A minibinder for a Pirellulaceae carboxypeptidase regulatory-like domain-containing protein

The binder covers a patch of β-strands and flanking loops on its target, a carboxypeptidase regulatory-like domain-containing protein from Pirellulaceae. The strands expose methionine and isoleucine among polar side chains, and a neighbouring loop presents an arginine. The binder is a helical protein of 64 residues. All structures and binding effects described here are computed predictions, and experiments might show otherwise.

Target sequence: MHKQGYSFSGLLILTSLLALGCSQGDMPEIGHVSGTVTLDGKPMEGVQVMFEPVDGARSATAMTDAEGKYVLKYNGNTEGTKTGENLVRLISARGATRDDRGRVTDPGKKEAFPPEYNSASTQKVTVEGGENTFDFNVTSK

Starting binder sequence: DDIYKAQNFAIMNFGGDPEIQEFFDKVDENPGKYTRESFIKEFEKLIKKKSPDKLEEFRKKMAQ

Computed backbone of the complex, before any changes:
Amino acid sequence: MHKQGYSFSGLLILTSLLALGCSQGDMPEIGHVSGTVTLDGKPMEGVQVMFEPVDGARSATAMTDAEGKYVLKYNGNTEGTKTGENLVRLISARGATRDDRGRVTDPGKKEAFPPEYNSASTQKVTVEGGENTFDFNVTSK
Amino acid sequence: DDIYKAQNFAIMNFGGDPEIQEFFDKVDENPGKYTRESFIKEFEKLIKKKSPDKLEEFRKKMAQ
């Protein structure tokens, strides 16, 4: 009983609810972001677009549609990302899907974007308050 | 924060997986429903189901 009480680090996680809530004191300034993603001139559907604020705040993400368009979401209630410098990553890879026995049911897809837009991204943009449009027209190497 | 680390891990390793996306959507839409421990436990179940070879890497990132 007492040792299970030490797992009450959950009380500290309940206090982190303030970091996820709609409290105005905890919410950063947000800029709205939309745009398009192409690879070699072709609009890319199903690309995860990730904006990671360089100060270590929550990453904002989006999934591109059939026309390669995206609109960033910061969380379930807010569109956009924290204003300031954001590192951008584009992820097209999808891992294998397995059933409850561990058998592969879908092999997934390989990453199509080069490292400078993905695992070793050097793509940074400055997000301002209000509306921002960032298009990513990438050339494969 | 550990939630952000796990989110970034999921984006980089399981981007586009609908079951993982649904889980993170639930977390975002229900603030305070998950403790750190319950969130990690549920996400590890998904990692183990999807790509068990990634589980050790995830645990290392969460432990720092």

At the start, the binder's first helix lays Tyr4, Asn8, Ile11 and Met12 against this patch, while Asp28 on its second helix pairs with target Arg58. Each variant is made from the best design so far, and every swap is in the binder.

The first variant has glutamine in place of Asp1, at the N-terminus, which has no lasting contact with the target. The swap seems to help predicted binding and is kept. Gln1 makes no lasting contact either, and although the binder shifts, the contacts do not explain the gain.

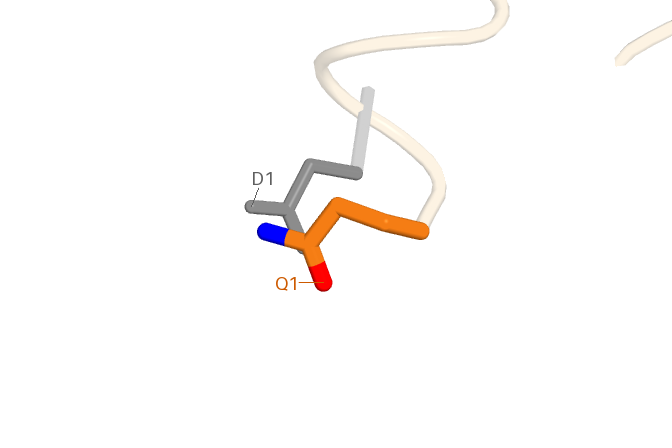
Glutamine in place of Asp1, with the old side chain gray and the new one orange; target residues, blue in close-ups, are too distant to appear here. Dashes in these pictures mark polar contacts in a single prediction; the text follows the consensus of the predictions, so the two can differ.

The next variant has leucine in place of Gln7, histidine in place of Asp28 and glutamine in place of Pro31. Gln7, on the first helix, rests against target Arg58, Asp28 forms a salt bridge with it, and loop residue Pro31 grazes target Gln24. Carrying these swaps, the binder is predicted to be greatly impaired, and they are dropped. No reliable placement on the target emerges. Disturbing two partners of Arg58 may be responsible, but no swap can be singled out.

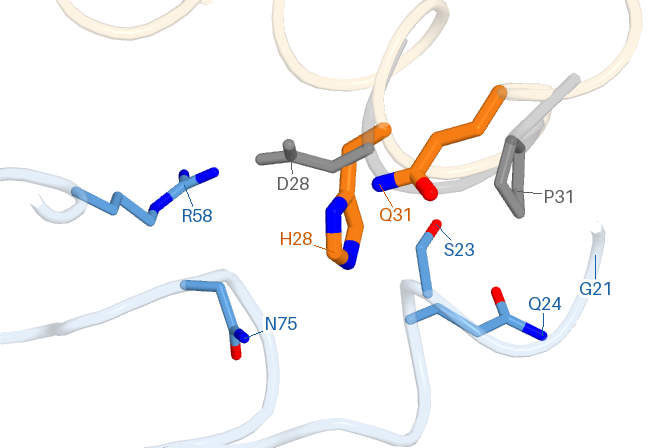
Histidine in place of Asp28 and glutamine in place of Pro31, overlaid on the earlier design's pose, with target Gln24, Arg58 and Asn75.

Another variant combines tyrosine in place of Ala10, proline in place of Gly16 and tyrosine in place of Lys61. Only Gly16, in the loop after the first helix, reaches the target, brushing its Gln48 and Met63. The set looks like a non-event for predicted binding and is not kept. Pro16 sits more fully against both residues, while neither tyrosine finds a partner. The binder shifts, parting Gln7 from target Arg58 and Met12 from target Ile91 and Asn118, so gains and losses may cancel.

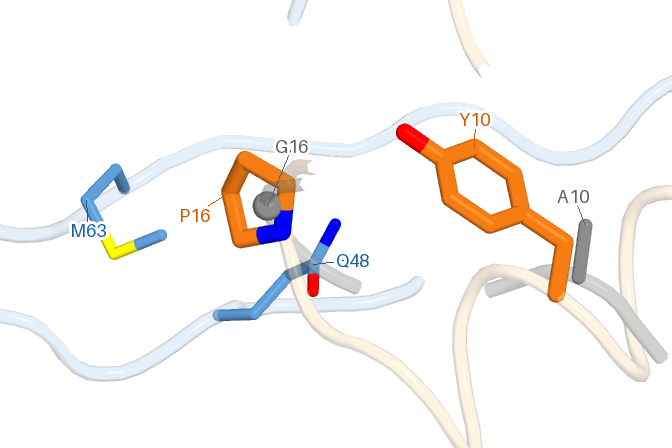
Proline in place of Gly16 and tyrosine in place of Ala10, with target Gln48 and Met63.

Serine in place of Gln7 shortens a side chain that leans on target Arg58. The computed effect on binding is a reduction, so Gln7 stays. Ser7 has no stable contact, the binder moves, and its Asp28 loses the salt bridge to Arg58. Serine is probably too short to support that arginine.

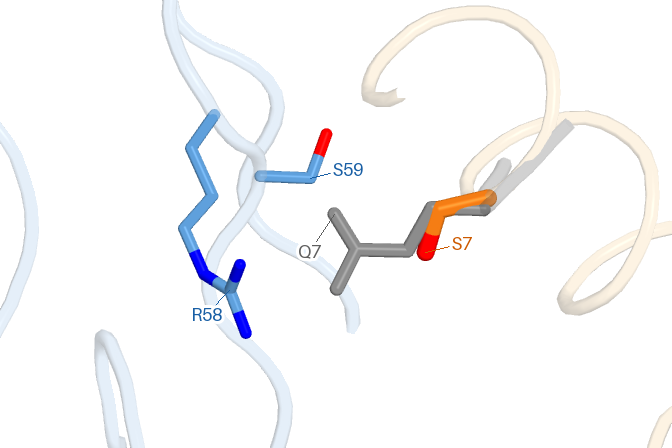
Serine in place of Gln7, with target Arg58 and Ser59.

Histidine in place of Tyr4 changes the ring lying against target loop residues Ala57 and Arg58. Modelled binding is worse than that of the best design so far, and Tyr4 stays. In a shifted pose, His4 still touches both residues and adds hydrogen bonds to the backbone of target Gly56 and Arg58. These apparently do not make up for tyrosine's broader ring, perhaps because exposed hydrogen bonds compete with water.

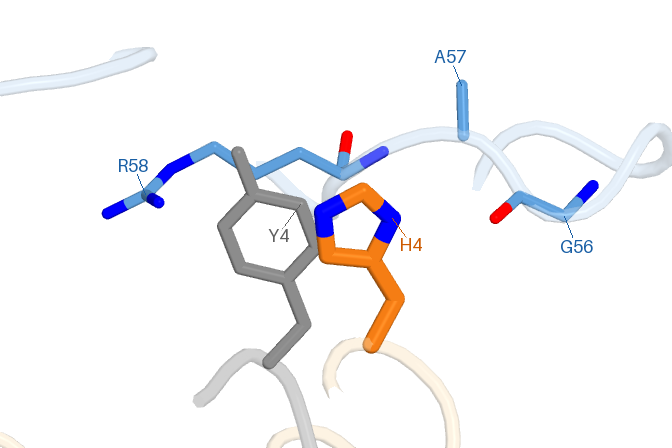
Histidine in place of Tyr4, with target Gly56, Ala57 and Arg58.

Next come tyrosine in place of Ala10, leucine in place of Ile11 and lysine in place of Glu57. Only Ile11 engages the target, lying across its strand residues Gln48, Met50 and Thr61. The combination seems to hurt predicted binding and is set aside. Leu11 meets the same residues, the other two stay out of contact, and the binder shifts. Leucine's different branching may fit less well, though its effect is not isolated.

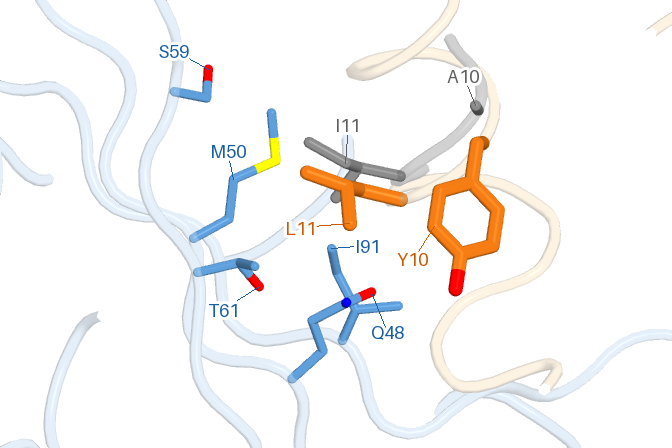
Leucine in place of Ile11 and tyrosine in place of Ala10, with target Gln48, Met50 and Thr61.

A further variant has tyrosine in place of Asn8, isoleucine in place of Met12 and glutamine in place of Gly15. Asn8 touches target Met50 and hydrogen-bonds to target Glu52 and Ser59. Met12 nestles against target Arg89, Ile91 and Asn118, and loop residue Gly15 skims target Gln48. With these swaps, the binder is expected to bind far more weakly, and none is kept. Its position becomes uncertain. A bulky ring in asparagine's small polar site is one plausible cause.

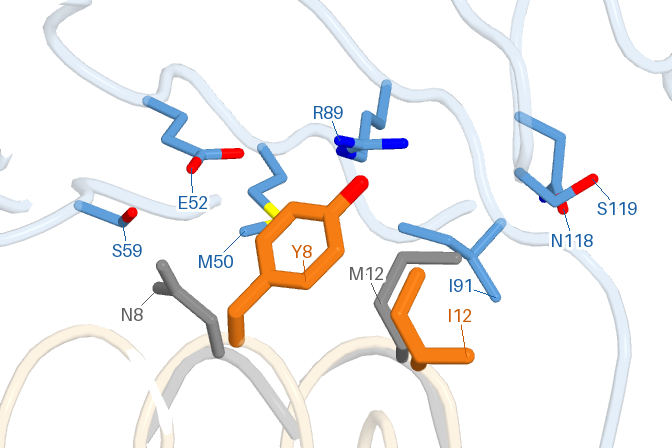
Isoleucine in place of Met12 and tyrosine in place of Asn8, overlaid on the earlier design's pose, with target Met50, Glu52, Ser59, Arg89 and Ile91.

Glutamate in place of Met12 puts a charge where methionine meets target Arg89, Ile91 and Asn118. This reads as a large loss for predicted binding, and Met12 stays. No dependable bound arrangement is found. Although the arginine offers an opposite charge, the site probably needs nonpolar contact, and stripping water from a carboxylate beside target Ile91 would be costly.

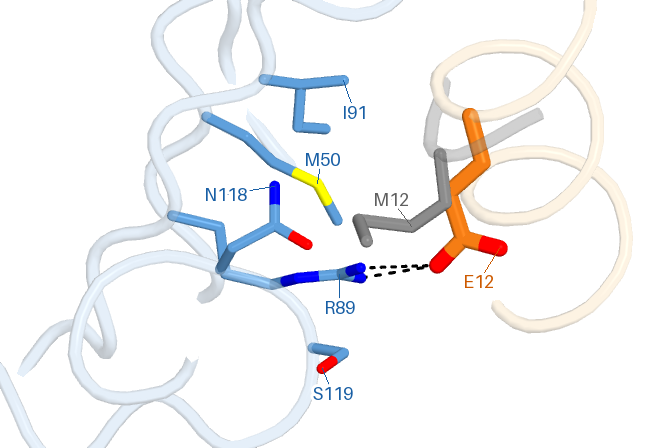
Glutamate in place of Met12, with target Met50, Arg89, Ile91 and Asn118.

Aspartate in place of Asn8 keeps the shape of a residue that touches target Met50 and hydrogen-bonds to target Glu52 and Ser59. The predicted effect is a reduction in binding, so Asn8 stays. In a shifted pose, Asp8 retains the Met50 and Ser59 contacts but brings a negative charge close to Glu52. Trading a hydrogen-bond donor for that repulsion likely explains the loss.

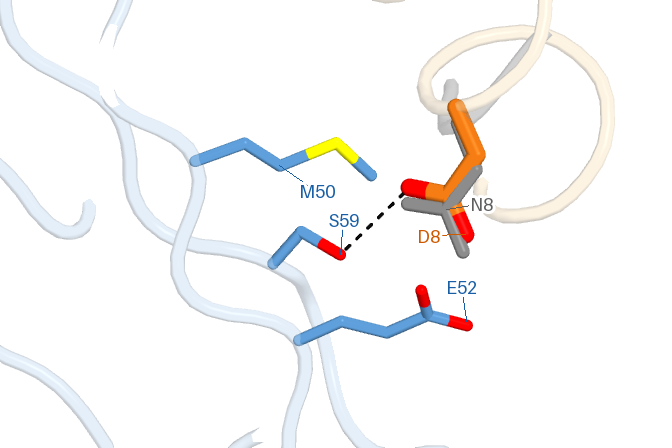
Aspartate in place of Asn8, with target Met50, Glu52 and Ser59.

The following variant has aspartate in place of Gln1, glutamate in place of Lys33 in a loop, and arginine in place of Lys45 on the third helix. None of the old residues holds a target contact. Computed binding is worse than that of the best design so far, and the swaps are dropped. The new residues also lack partners, but the binder shifts and its Gln7 leaves target Arg58. The result agrees with the earlier preference for Gln1, though direct contacts supply no cause.

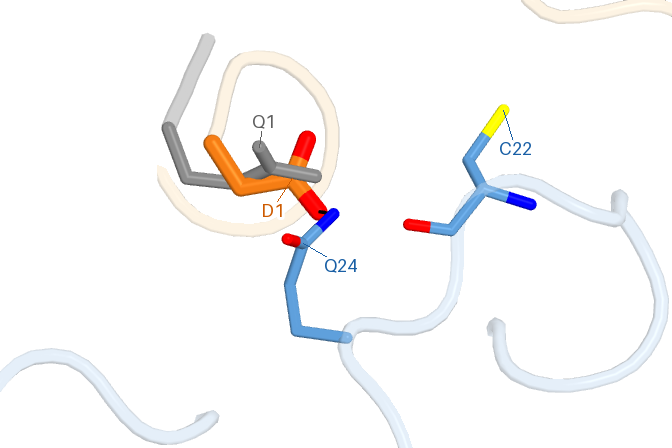
Aspartate in place of Gln1, with target Cys22 and Gln24.

Arginine in place of Gln7 puts a positive charge on a residue resting against target Arg58. The swap seems to help predicted binding and is carried forward. Arg7 still lies along Arg58, despite their like charges, and adds a hydrogen bond to the backbone of target Ser59. Arginines can stack on one another, and the added bond plausibly outweighs the repulsion.

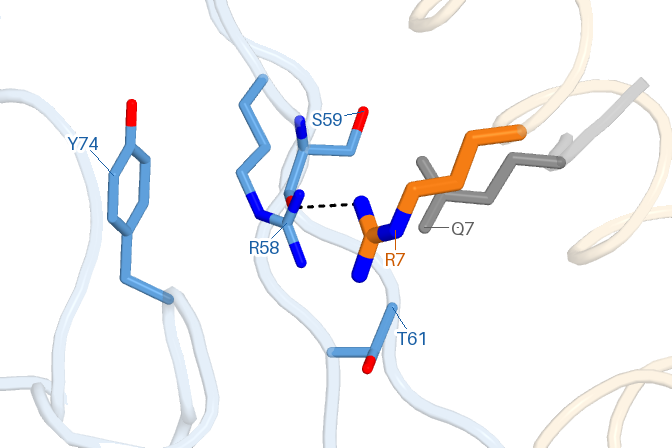
Arginine in place of Gln7, with target Arg58, Ser59, Thr61 and Tyr74.

Histidine in place of Tyr4 now comes with proline in place of Arg7 and tyrosine in place of Phe39. Tyr4 and Arg7 together hold the target loop from Ala57 to Ser59, while Phe39, on the third helix, has no regular target partner. Carrying all three, the binder is severely impaired in modelled binding, and the set is discarded. It has no clear docking position. Proline probably disrupts the first helix, adding to the cost already seen for His4.

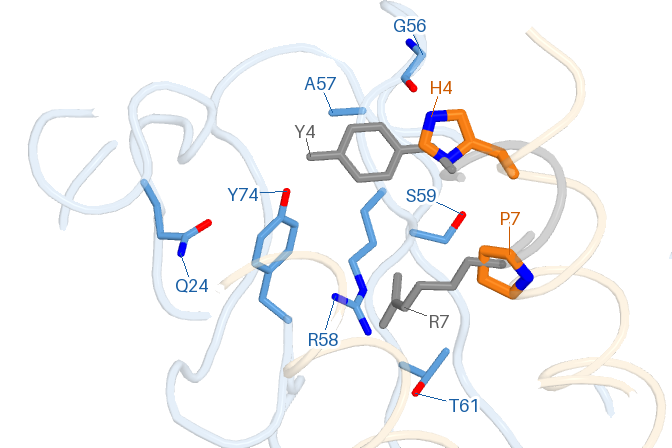
Histidine in place of Tyr4 and proline in place of Arg7, with target Gly56, Ala57, Arg58 and Ser59.

Another variant has serine in place of Ile3, aspartate in place of Asn8 and asparagine in place of Asp28. Ile3, on the first helix, has no lasting target contact, Asn8 meets target Met50 and Ser59, and Asp28 pairs with target Arg58. The set amounts to a large loss for predicted binding and is not kept. The binder cannot be placed reliably. Asp8 is unfavorable alone, and neutralizing the arginine's partner may compound the damage.

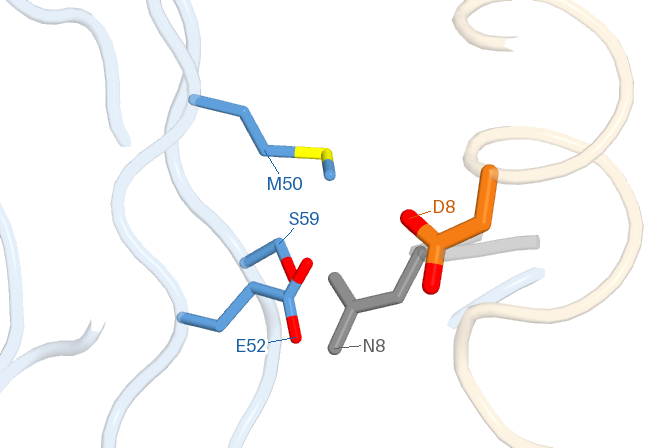
Aspartate in place of Asn8, with target Met50, Glu52 and Ser59.

Asparagine in place of Tyr34 alters a loop residue with no sustained target contact. The computed effect on binding is about neutral, and Tyr34 stays. Asn34 also remains out of contact, which probably explains why so little changes.

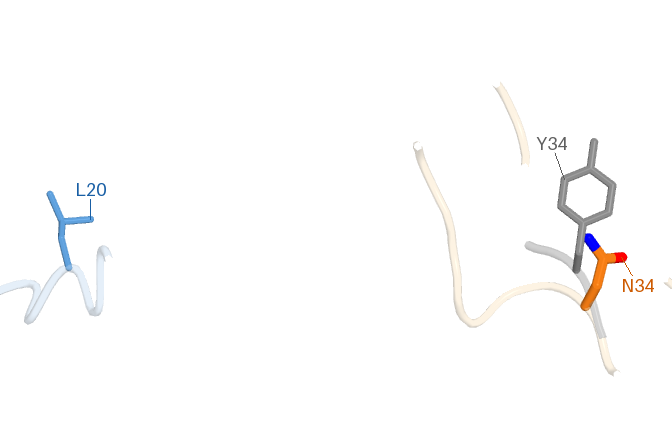
Asparagine in place of Tyr34, with target Leu20.

Tyrosine in place of Ile11 sets an aromatic ring where isoleucine covers target Gln48, Met50 and Thr61. Predicted binding is far worse than that of the best design so far, so Ile11 stays. Tyr11 touches the same residues, but binder Arg7 loses its hydrogen bond to the backbone of target Ser59. The ring may be too large for the helix to seat closely.

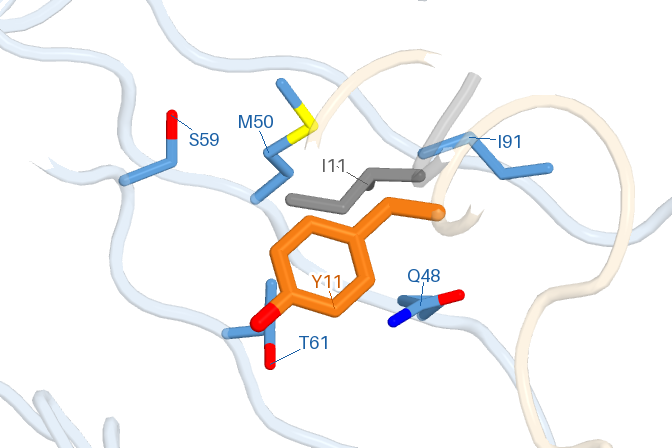
Tyrosine in place of Ile11, with target Gln48, Met50, Ser59 and Thr61.

Isoleucine in place of Met12, this time alone, shortens the side chain lying against target Arg89, Ile91 and Asn118. The swap seems to matter little for predicted binding and is not adopted. Ile12 rests on target Met50 and Arg89, so new nonpolar contact may offset what it gives up.

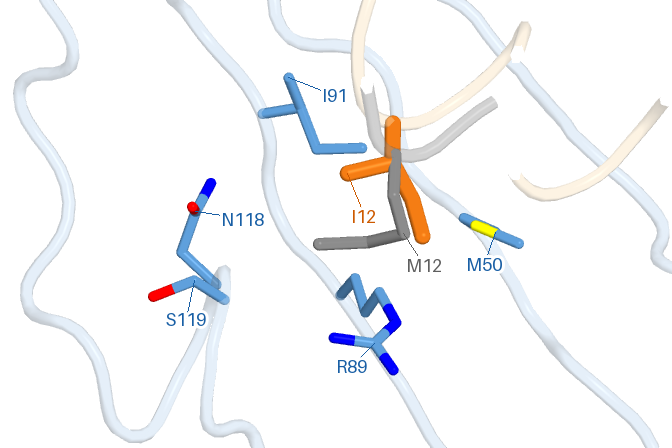
Isoleucine in place of Met12, with target Met50, Arg89, Ile91 and Asn118.

The next variant has histidine in place of Arg7, glutamate in place of Gly15 and arginine in place of Phe39. Arg7 engages target Arg58 and Ser59, Gly15 lightly brushes target Gln48, Ala93 and Arg94, and Phe39 has no target partner. With these swaps, the binder is predicted to be improved, and all three are carried forward.

His7 stays against target Arg58, shedding both the charge repulsion and the Ser59 bond. Glu15 lies along target Arg94 and hydrogen-bonds to the backbone of target Gly95, while Arg39 makes no lasting contact. The binder also shifts. On its second helix, Asp25 takes over the Arg58 salt bridge from Asp28 and touches target Asn75, and the backbone of Phe24 hydrogen-bonds to Arg58. This wider grip on the target's loops may explain the gain, but no single swap can take the credit.

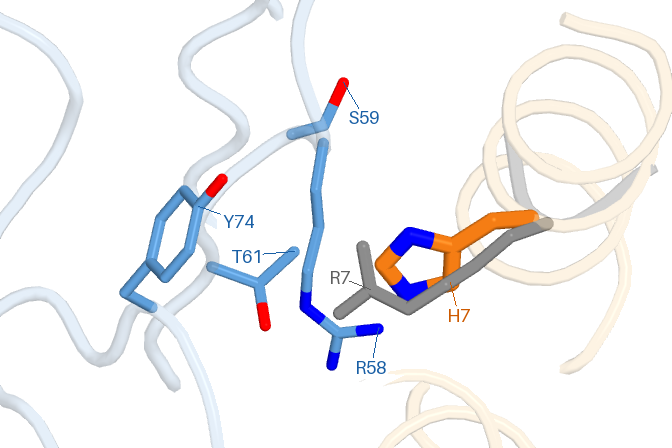
Histidine in place of Arg7, with target Arg58, Ser59, Thr61 and Tyr74.

Isoleucine in place of Met12 returns on this new background, where methionine contacts target Met50, Arg89 and Ile91. Here the swap is a loss for modelled binding, and Met12 stays. Ile12 only grazes those residues. The shifted pose seems to need methionine's reach, which shows how a swap tolerated in one design can be costly in another.

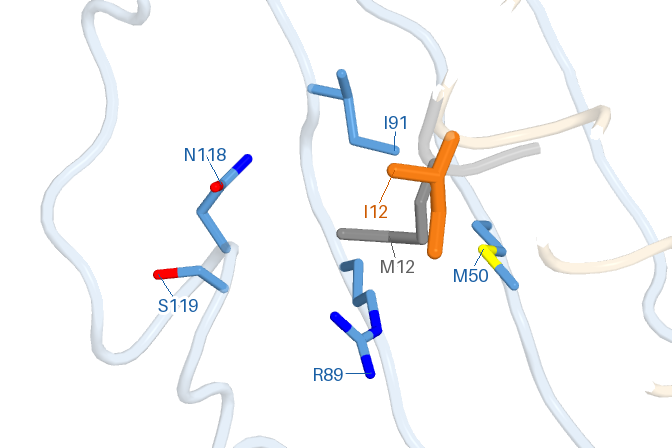
Isoleucine in place of Met12, with target Met50, Arg89 and Ile91.

The best design overall has glutamine in place of Asp1, histidine in place of Gln7, glutamate in place of Gly15 and arginine in place of Phe39. It is predicted to bind far better than the starting design, and its interface is modelled with confidence.

Final binder sequence: QDIYKAHNFAIMNFEGDPEIQEFFDKVDENPGKYTRESRIKEFEKLIKKKSPDKLEEFRKKMAQ

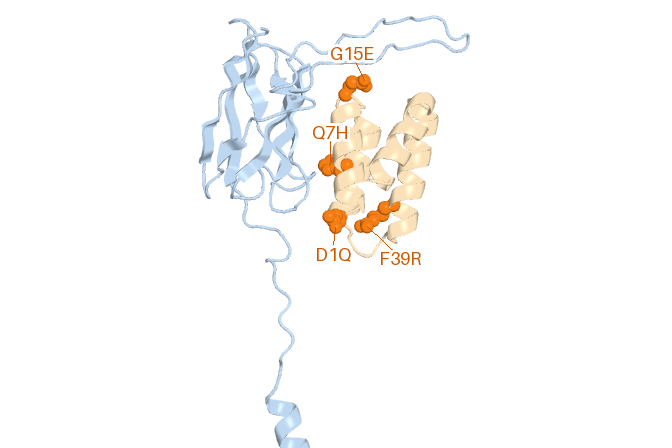
The whole final complex, with the target pale blue, the binder pale orange and the side chains that differ from the start as orange spheres.

Against the target's strands, the predictions favor a closely fitted first helix. Binder position 8 suits a small neutral amide that can hydrogen-bond to target Glu52 and Ser59. Position 11 suits isoleucine, a compact nonpolar residue, over target Gln48, Met50 and Thr61. Position 12 suits methionine, which is long and flexible enough to reach target Met50, Arg89 and Ile91.

Around target Arg58, the predictions favor tyrosine at binder position 4, a polar side chain at position 7 large enough to lie against the arginine, and an acidic partner on the second helix, Asp25 or Asp28. In the best design, binder Asp28 and Glu29 extend the interface to target Asn75 and Gly76, Glu15 reaches target Arg94 and Gly95, and the backbone of Gly16 bonds to target Gln48, though none of these is tested alone. The predictions argue against histidine at position 4, a short side chain at 7, negative charge at 8 or 12, a bulky ring at 11 and, less directly, proline within the first helix.